# Exploring a minibinder for the DnaA C-terminal domain

A helix-borne tryptophan stands out at this binding site, accompanied by other aromatic side chains and many lysines and arginines. The target is the chromosomal replication initiator DnaA C-terminal domain-containing protein from Robiginitalea biformata. All structures here are computed, and every verdict on binding is a prediction from a modeled interface, not a measurement.

Target sequence: MEELLQVISDYSRIPMDELREKTRVQRIIYYQFIFCYLALDQKIASAPDISRKLGRFDHSFARRSRRKIKEWLSYDKNLARDIQAIESTYYYRDRALIVRDLIGQMTWQQLSEIIDYAKSMGLETKAF

Starting binder, 84 residues: MSEQDKKIVKAILLLVLGPNFGAEIEEMANRFMEVATEEDVKLLIEAAASAKSPKDRKHKVKQRLDLAMEFAEGFDVDEIFDAN

Here is the predicted structure of the unmutated complex.
Amino acid sequence: MEELLQVISDYSRIPMDELREKTRVQRIIYYQFIFCYLALDQKIASAPDISRKLGRFDHSFARRSRRKIKEWLSYDKNLARDIQAIESTYYYRDRALIVRDLIGQMTWQQLSEIIDYAKSMGLETKAF
Amino acid sequence: MSEQDKKIVKAILLLVLGPNFGAEIEEMANRFMEVATEEDVKLLIEAAASAKSPKDRKHKVKQRLDLAMEFAEGFDVDEIFDAN
């Protein structure tokens, strides 16, 4: 749950402390709704726990937020783009860390082989 | 919040919901004025003004109301909008 909130914080540029608090700022509420939607959809926590994480004592807040997001997705392409970006970042974060860790353990020969493999898939490096 | 802001909100709701929802518009405007900020009014006006069709206007206005009225306990924006 903390990792998802951190991904949303980084994406939205809203500090974690502001995302955790009850607020009247629509832009912050928008990302709080996205958090509830993804946390429920991914079964990360219960609806009461999700609501409490965002400073809400109303246990129905998370379920209500999910309903609003589902409705908006039927017509809001910007919302769909935001959700896909956040979900992708959250889903693949462990893979990026694993790759970074593995690269840090490689010899110069192993790094060369990885570079050759990546180029065979059509990836390019910028000029050195 | 001013009585002029309430008149603007009612005009937007009338445009989106139509004349047959007068009582619901009055109630929604009253609850909106109880919870909304000046920024919420600005965002609502912008949503109505930027819409490309009546359907788009209803969607954009509804979304702004959902966000602004999250604090309106016991009030259901969906009940009014789904009846239309």

Each mutant is compared with the baseline, the best design so far. Replacements are always in the binder, and the residues they contact belong to the target.

## Gln63Lys, Asp66Val, Asp78Ser

Binder Gln63 hydrogen-bonds to target Asp76, and both Gln63 and Asp66 lie against target Trp72. Asp66 and Asp78 form salt bridges with target Lys68. What happens when all three change?

Result: Predicted affinity falls sharply, and no reliable complex emerges. Removing two acidic partners of Lys68 may be responsible.

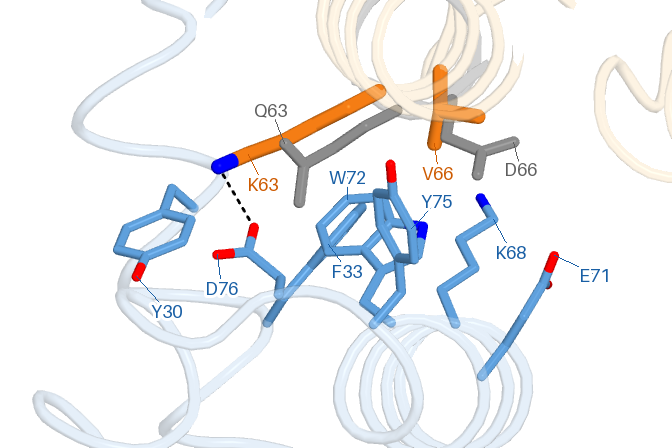
Asp66Val and Gln63Lys near target Lys68, Trp72 and Asp76, with old side chains gray, new ones orange and target residues blue. In every panel, a dashed line is a polar contact in that particular model; the description keeps to bonds found in a majority of the models.

## His59Phe, Ala68Arg, Phe71Glu

Binder His59 rests on target Tyr75, Ala68 grazes Gln26, and Phe71 lies against Lys22, Thr23, Arg24 and Arg56. How does this trio of replacements fare?

Result: It is predicted to weaken binding greatly. With no dependable pose, the cause cannot be traced to one replacement.

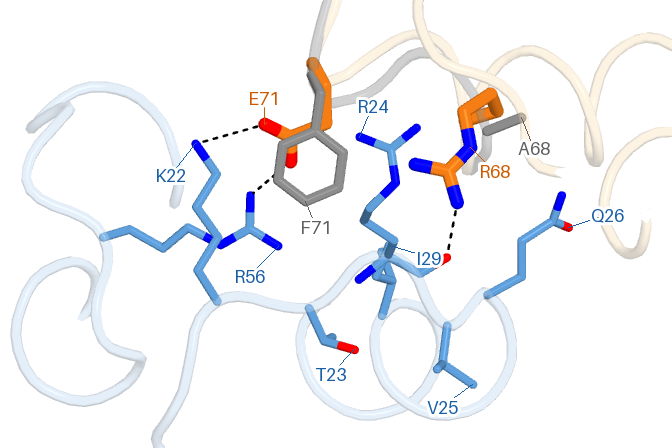
Phe71Glu and Ala68Arg near target Lys22, Arg24, Gln26 and Arg56.

## Asp40Ser, Gln63Ile, Phe71Asn

Binder Asp40 hydrogen-bonds to target Gln26, Gln63 touches Trp72 and Asp76, and Phe71 meets the loop from Lys22 to Arg24. What follows from redistributing polar and nonpolar groups?

Result: Predicted affinity rises, and this mutant becomes the baseline. Ile63 packs against target Trp72, Tyr75 and Asp76, while Asn71 hydrogen-bonds to Arg56 and the Thr23 backbone. Binder Asp78 gains a salt bridge to Arg67, although Ser40 only brushes Gln26 and backbone hydrogen bonds to Arg24 and Tyr75 disappear. Matching a hydrocarbon to aromatic rings and an amide to polar loops plausibly helps, but credit cannot be divided.

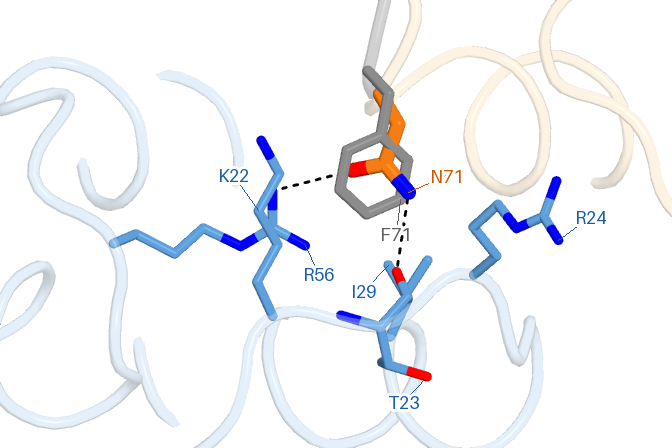
Phe71Asn beside target Lys22, Thr23, Arg24 and Arg56.

## Arg64Gln

Binder Arg64, in helix 4, hydrogen-bonds to target Gln26. What does a shorter, uncharged side chain do?

Result: The replacement is predicted to be beneficial and is carried forward. Gln64 keeps the hydrogen bond, binder Ser40 gains one to Gln26, and Glu70 now packs against target Ile29. Shedding a positive charge near a basic surface may explain the gain.

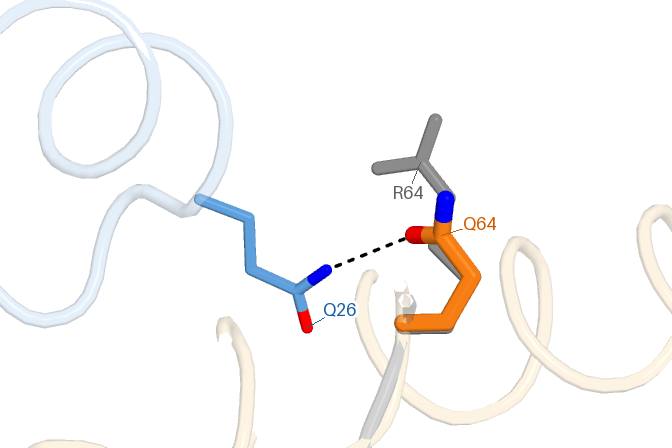
Arg64Gln beside target Gln26.

## Asn20Asp, Glu70Ala, Glu79Asp

Binder Glu70, in a loop, touches target Ile29, Phe33 and Phe61 and forms a salt bridge with Arg64. Asn20 and Glu79 have no lasting target contacts. How does trimming position 70 work out alongside the other two?

Result: The set is predicted to strengthen binding and joins the baseline. Ala70 retains Ile29 and Phe33, while Asp20 and Asp79 still make no lasting contact. Binder Lys62, Asn71 and Glu73 gain packing against target Glu71, Lys22 and Asp58, respectively. A small side chain may let the loop settle closer, outweighing the lost salt bridge.

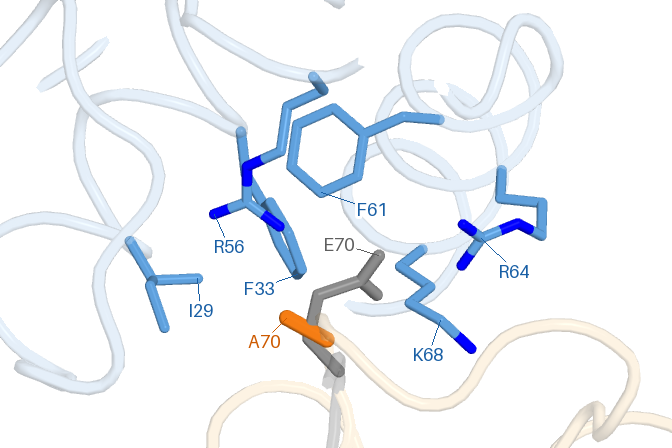
Glu70Ala near target Ile29, Phe33, Phe61 and Arg64.

## Ala70Glu, Val77Thr, Asp78Gly

Binder Ala70 sits against target Ile29 and Phe33. In helix 5, Val77 skims Lys68, and Asp78 pairs with Arg67 and Lys68. What comes of moving an acid from 78 to 70 and making 77 polar?

Result: Predicted affinity drops steeply. Glu70 recovers Phe61 and the Arg64 salt bridge, but the packing just gained by binder Lys62, Asn71 and Glu73 vanishes. Thr77 still skims Lys68, and Gly78 has no lasting contact. One restored salt bridge apparently cannot offset these losses.

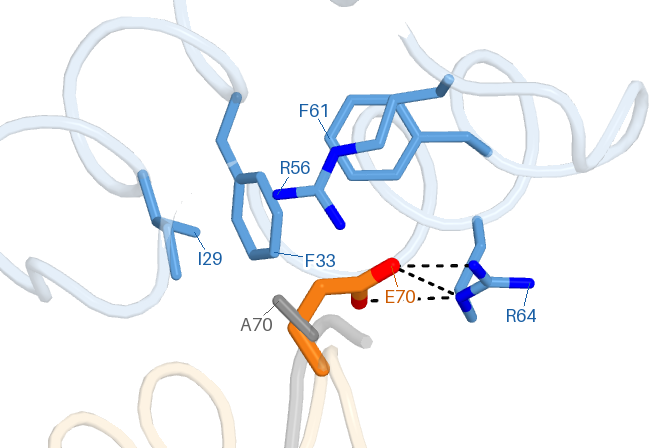
Ala70Glu near target Ile29, Phe33, Phe61 and Arg64.

## Val35Asp, Ala68His, Asp78Arg

Binder Val35 and Ala68 lightly touch target Arg24 and Gln26, respectively, while Asp78 pairs with Arg67 and Lys68. What is the effect of this set, including its charge reversal?

Result: It is predicted to be strongly deleterious, with no trustworthy pose. Repulsion between Arg78 and the two basic residues is a likely contributor.

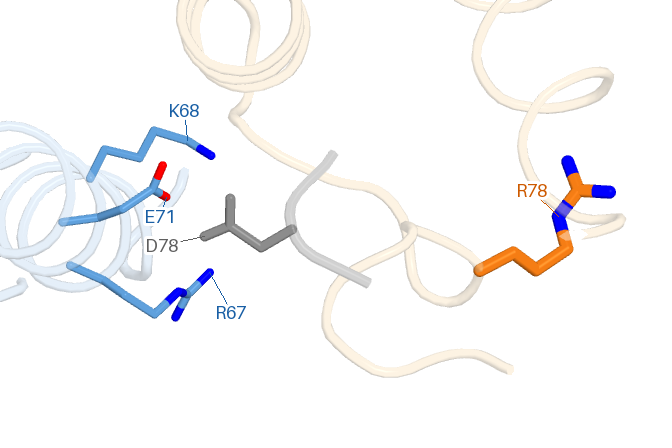
Asp78Arg overlaid on the baseline pose, near target Arg67, Lys68 and Glu71.

## Asp76Asn

Binder Asp76, in a loop, forms salt bridges with target Arg67 and Lys68. How does a neutral amide of similar size compare?

Result: This replacement alone is predicted to weaken binding greatly. Asn76 makes only glancing contact with either residue. Because shape hardly changes, the negative charge appears to be what matters.

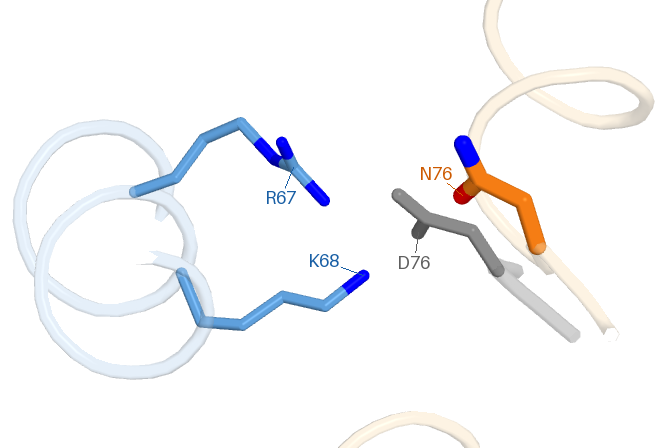
Asp76Asn beside target Arg67 and Lys68.

## Leu43Gln, Lys62Thr, Asn71Ser

Binder Leu43 packs against target Gln26, Lys62 forms a salt bridge with Glu71, and Asn71 hydrogen-bonds to Thr23 and Arg56. How do these neutral polar replacements perform?

Result: Predicted affinity falls a long way, and the pose is uncertain. Threonine cannot form the salt bridge, and serine may be too short to reach both of asparagine's partners.

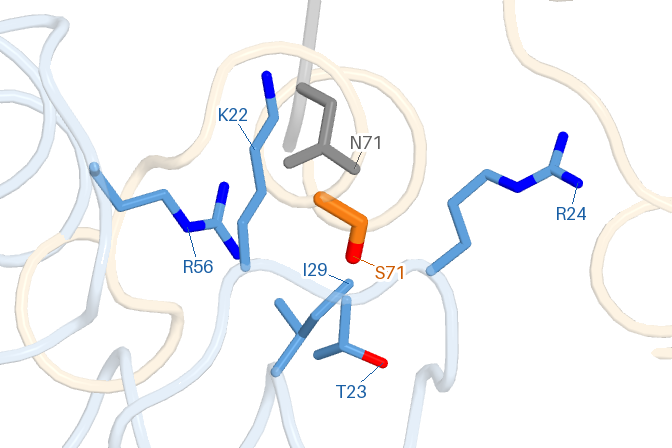
Asn71Ser overlaid on the baseline pose, near target Lys22, Thr23 and Arg56.

## Leu43Arg, Asp76Arg, Asp78Ser

Binder Leu43 touches target Gln26, and both aspartates pair with Arg67 and Lys68. How does a more positive binder behave?

Result: The mutant is predicted to be highly deleterious and has no reliable pose. Removing both acids and adding arginines probably turns attraction into repulsion.

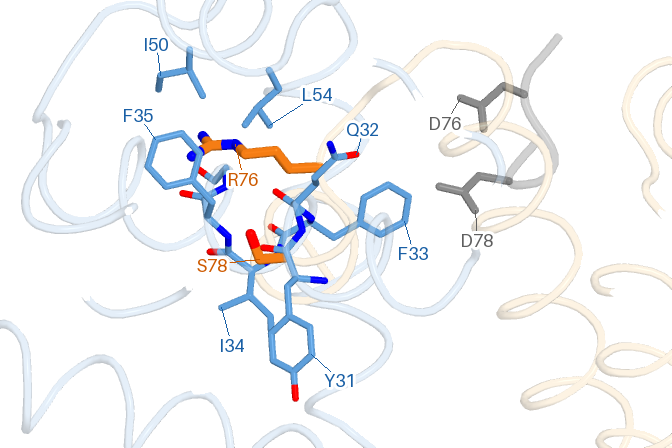
Asp78Ser and Asp76Arg overlaid on the baseline pose, with target Tyr31 to Cys36, Ile50 and Leu54 drawn.

## Lys62Asn, Leu67Gln, Val77Trp

Binder Leu67, in helix 4, nestles among target Gln26, Ile29, Tyr30, Phe33 and Trp72. Lys62 pairs with Glu71, and Val77 grazes Lys68. What do two amides and a large ring bring?

Result: Predicted affinity plunges, leaving no credible pose. Burying a polar Gln67 among largely hydrophobic neighbors is one plausible cost.

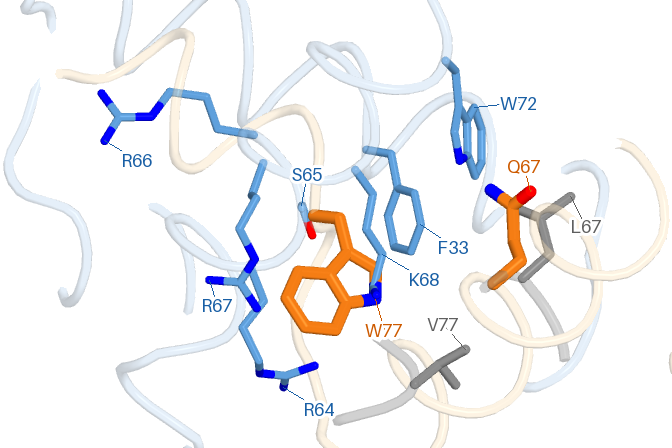
Leu67Gln and Val77Trp overlaid on the baseline pose, near target Phe33, Lys68 and Trp72.

## His59Phe, Ile63Met, Val77Asp

Binder His59 and Ile63 both touch target Tyr75, with Ile63 also reaching Trp72 and Asp76. Val77 skims Lys68. What happens with new nonpolar shapes and an extra acid?

Result: The combination is predicted to weaken binding severely. No dependable complex forms in the model, so contacts offer no explanation.

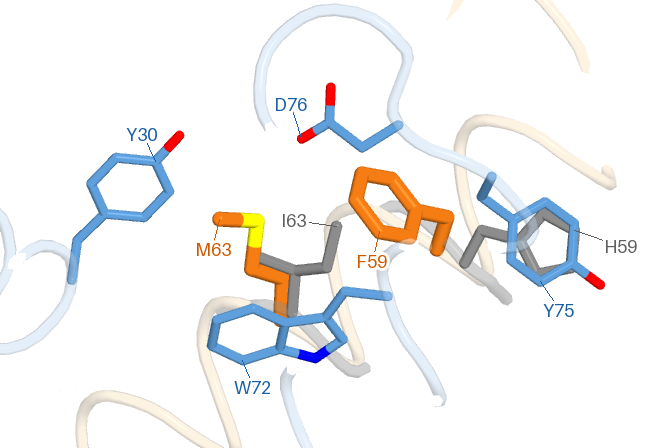
Ile63Met and His59Phe near target Trp72, Tyr75 and Asp76.

## Lys62His, Ile63Arg, Leu67Trp

Binder Lys62 pairs with target Glu71, while Ile63 and Leu67 both lie against Trp72. How does this face of helix 4 respond to bulkier side chains?

Result: Predicted affinity falls heavily, and the binder cannot be placed reliably. Trp67 and Arg63 may crowd the aromatic patch.

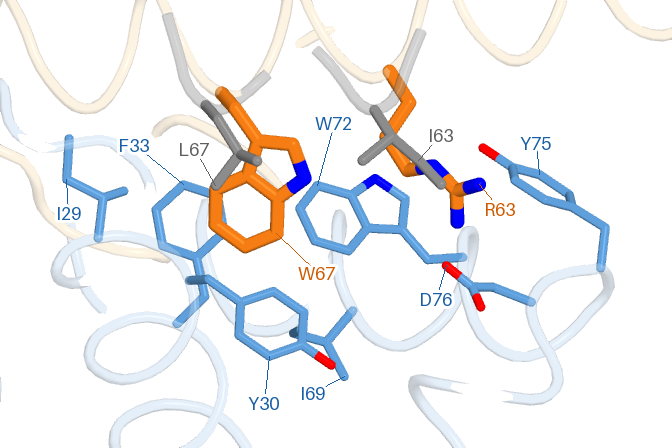
Leu67Trp and Ile63Arg overlaid on the baseline pose, near target Tyr30, Phe33, Trp72 and Tyr75.

## Thr37Glu, Asn71Tyr, Val77Phe

Binder Thr37 touches target Arg24, Asn71 hydrogen-bonds to Thr23 and Arg56, and Val77 brushes Lys68. What do an acid and two rings contribute?

Result: They are predicted to be strongly deleterious together, despite several new contacts. Glu37 hydrogen-bonds to the target Gln26 backbone, and binder Ala70 and Glu73 gain bonds to Arg56 and Lys22, respectively. However, Tyr71 packs against the loop without asparagine's hydrogen bonds, and Phe77 has no lasting contact. Binder Ala36 loses its backbone bond to Arg24, and Asp76 its salt bridge to Lys68. These losses presumably dominate.

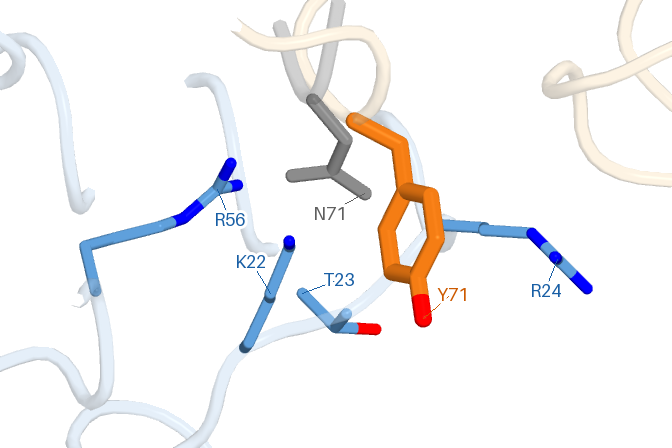
Asn71Tyr beside target Lys22, Thr23, Arg24 and Arg56.

## Lys62Arg, Asn71Leu, Glu73Gln

Binder Lys62 pairs with target Glu71, Asn71 bonds to Thr23 and Arg56, and Glu73 lies against the similarly charged Asp58. How do replacements of broadly similar size fare?

Result: They are predicted to weaken binding substantially, with no reliable pose. Leucine's inability to make side-chain hydrogen bonds may contribute.

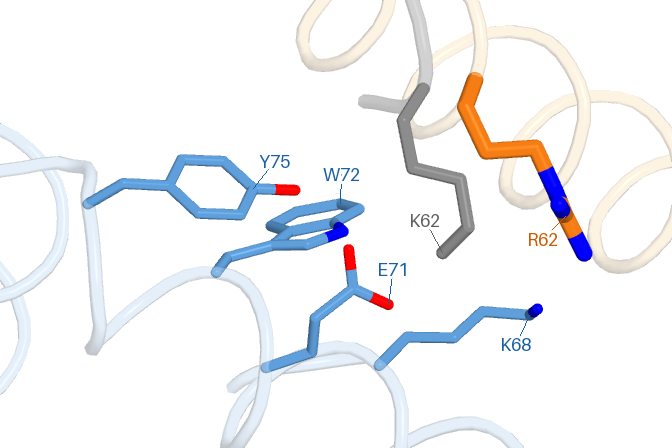
Lys62Arg overlaid on the baseline pose, near target Lys68, Glu71 and Trp72.

## His59Phe

Binder His59, in helix 4, rests against target Tyr75. What does a nonpolar ring do on its own?

Result: Predicted affinity falls sharply, and no dependable pose remains. The contacts do not reveal why, but this replacement could account for both earlier mutants containing it.

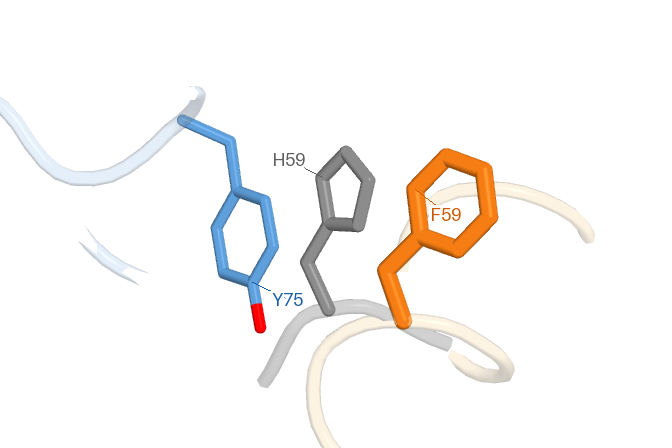
His59Phe overlaid on the baseline pose, beside target Tyr75.

## What the predictions favor

The best design carries Asn20Asp, Asp40Ser, Gln63Ile, Arg64Gln, Glu70Ala, Phe71Asn and Glu79Asp. Its interface is modeled with confidence, and its predicted affinity is far above the starting binder's.

Final binder: MSEQDKKIVKAILLLVLGPDFGAEIEEMANRFMEVATEESVKLLIEAAASAKSPKDRKHKVKIQLDLAMANAEGFDVDDIFDAN

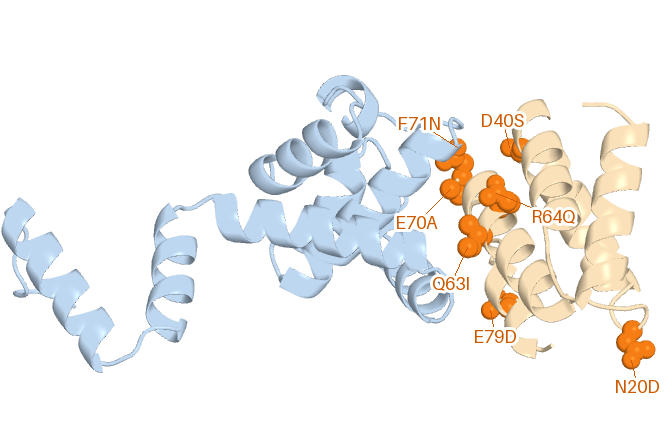
The final complex, with the target pale blue, the binder pale orange and side chains differing from the start as orange spheres.

The predictions favor modest nonpolar side chains on the target patch of Ile29, Tyr30, Phe33, Trp72 and Tyr75, supplied by binder Ile63, Leu67 and Ala70. Target Arg67 and Lys68 want acids, with binder Asp76 and Asp78 serving both and Asp66 serving Lys68. Binder Lys62 complements target Glu71. Neutral polar groups suit the rest: binder Ser40 and Gln64 join Leu43 at target Gln26, and Asn71 links Thr23 and Arg56.

Single replacements give the firmest guidance: keep binder Asp76 charged, retain His59 over phenylalanine, and prefer glutamine to arginine at 64. Combined replacements suggest, less certainly, avoiding positive charge facing target Arg67 and Lys68, polar or oversized residues at binder 67, and side chains at binder 71 that give up its hydrogen bonds.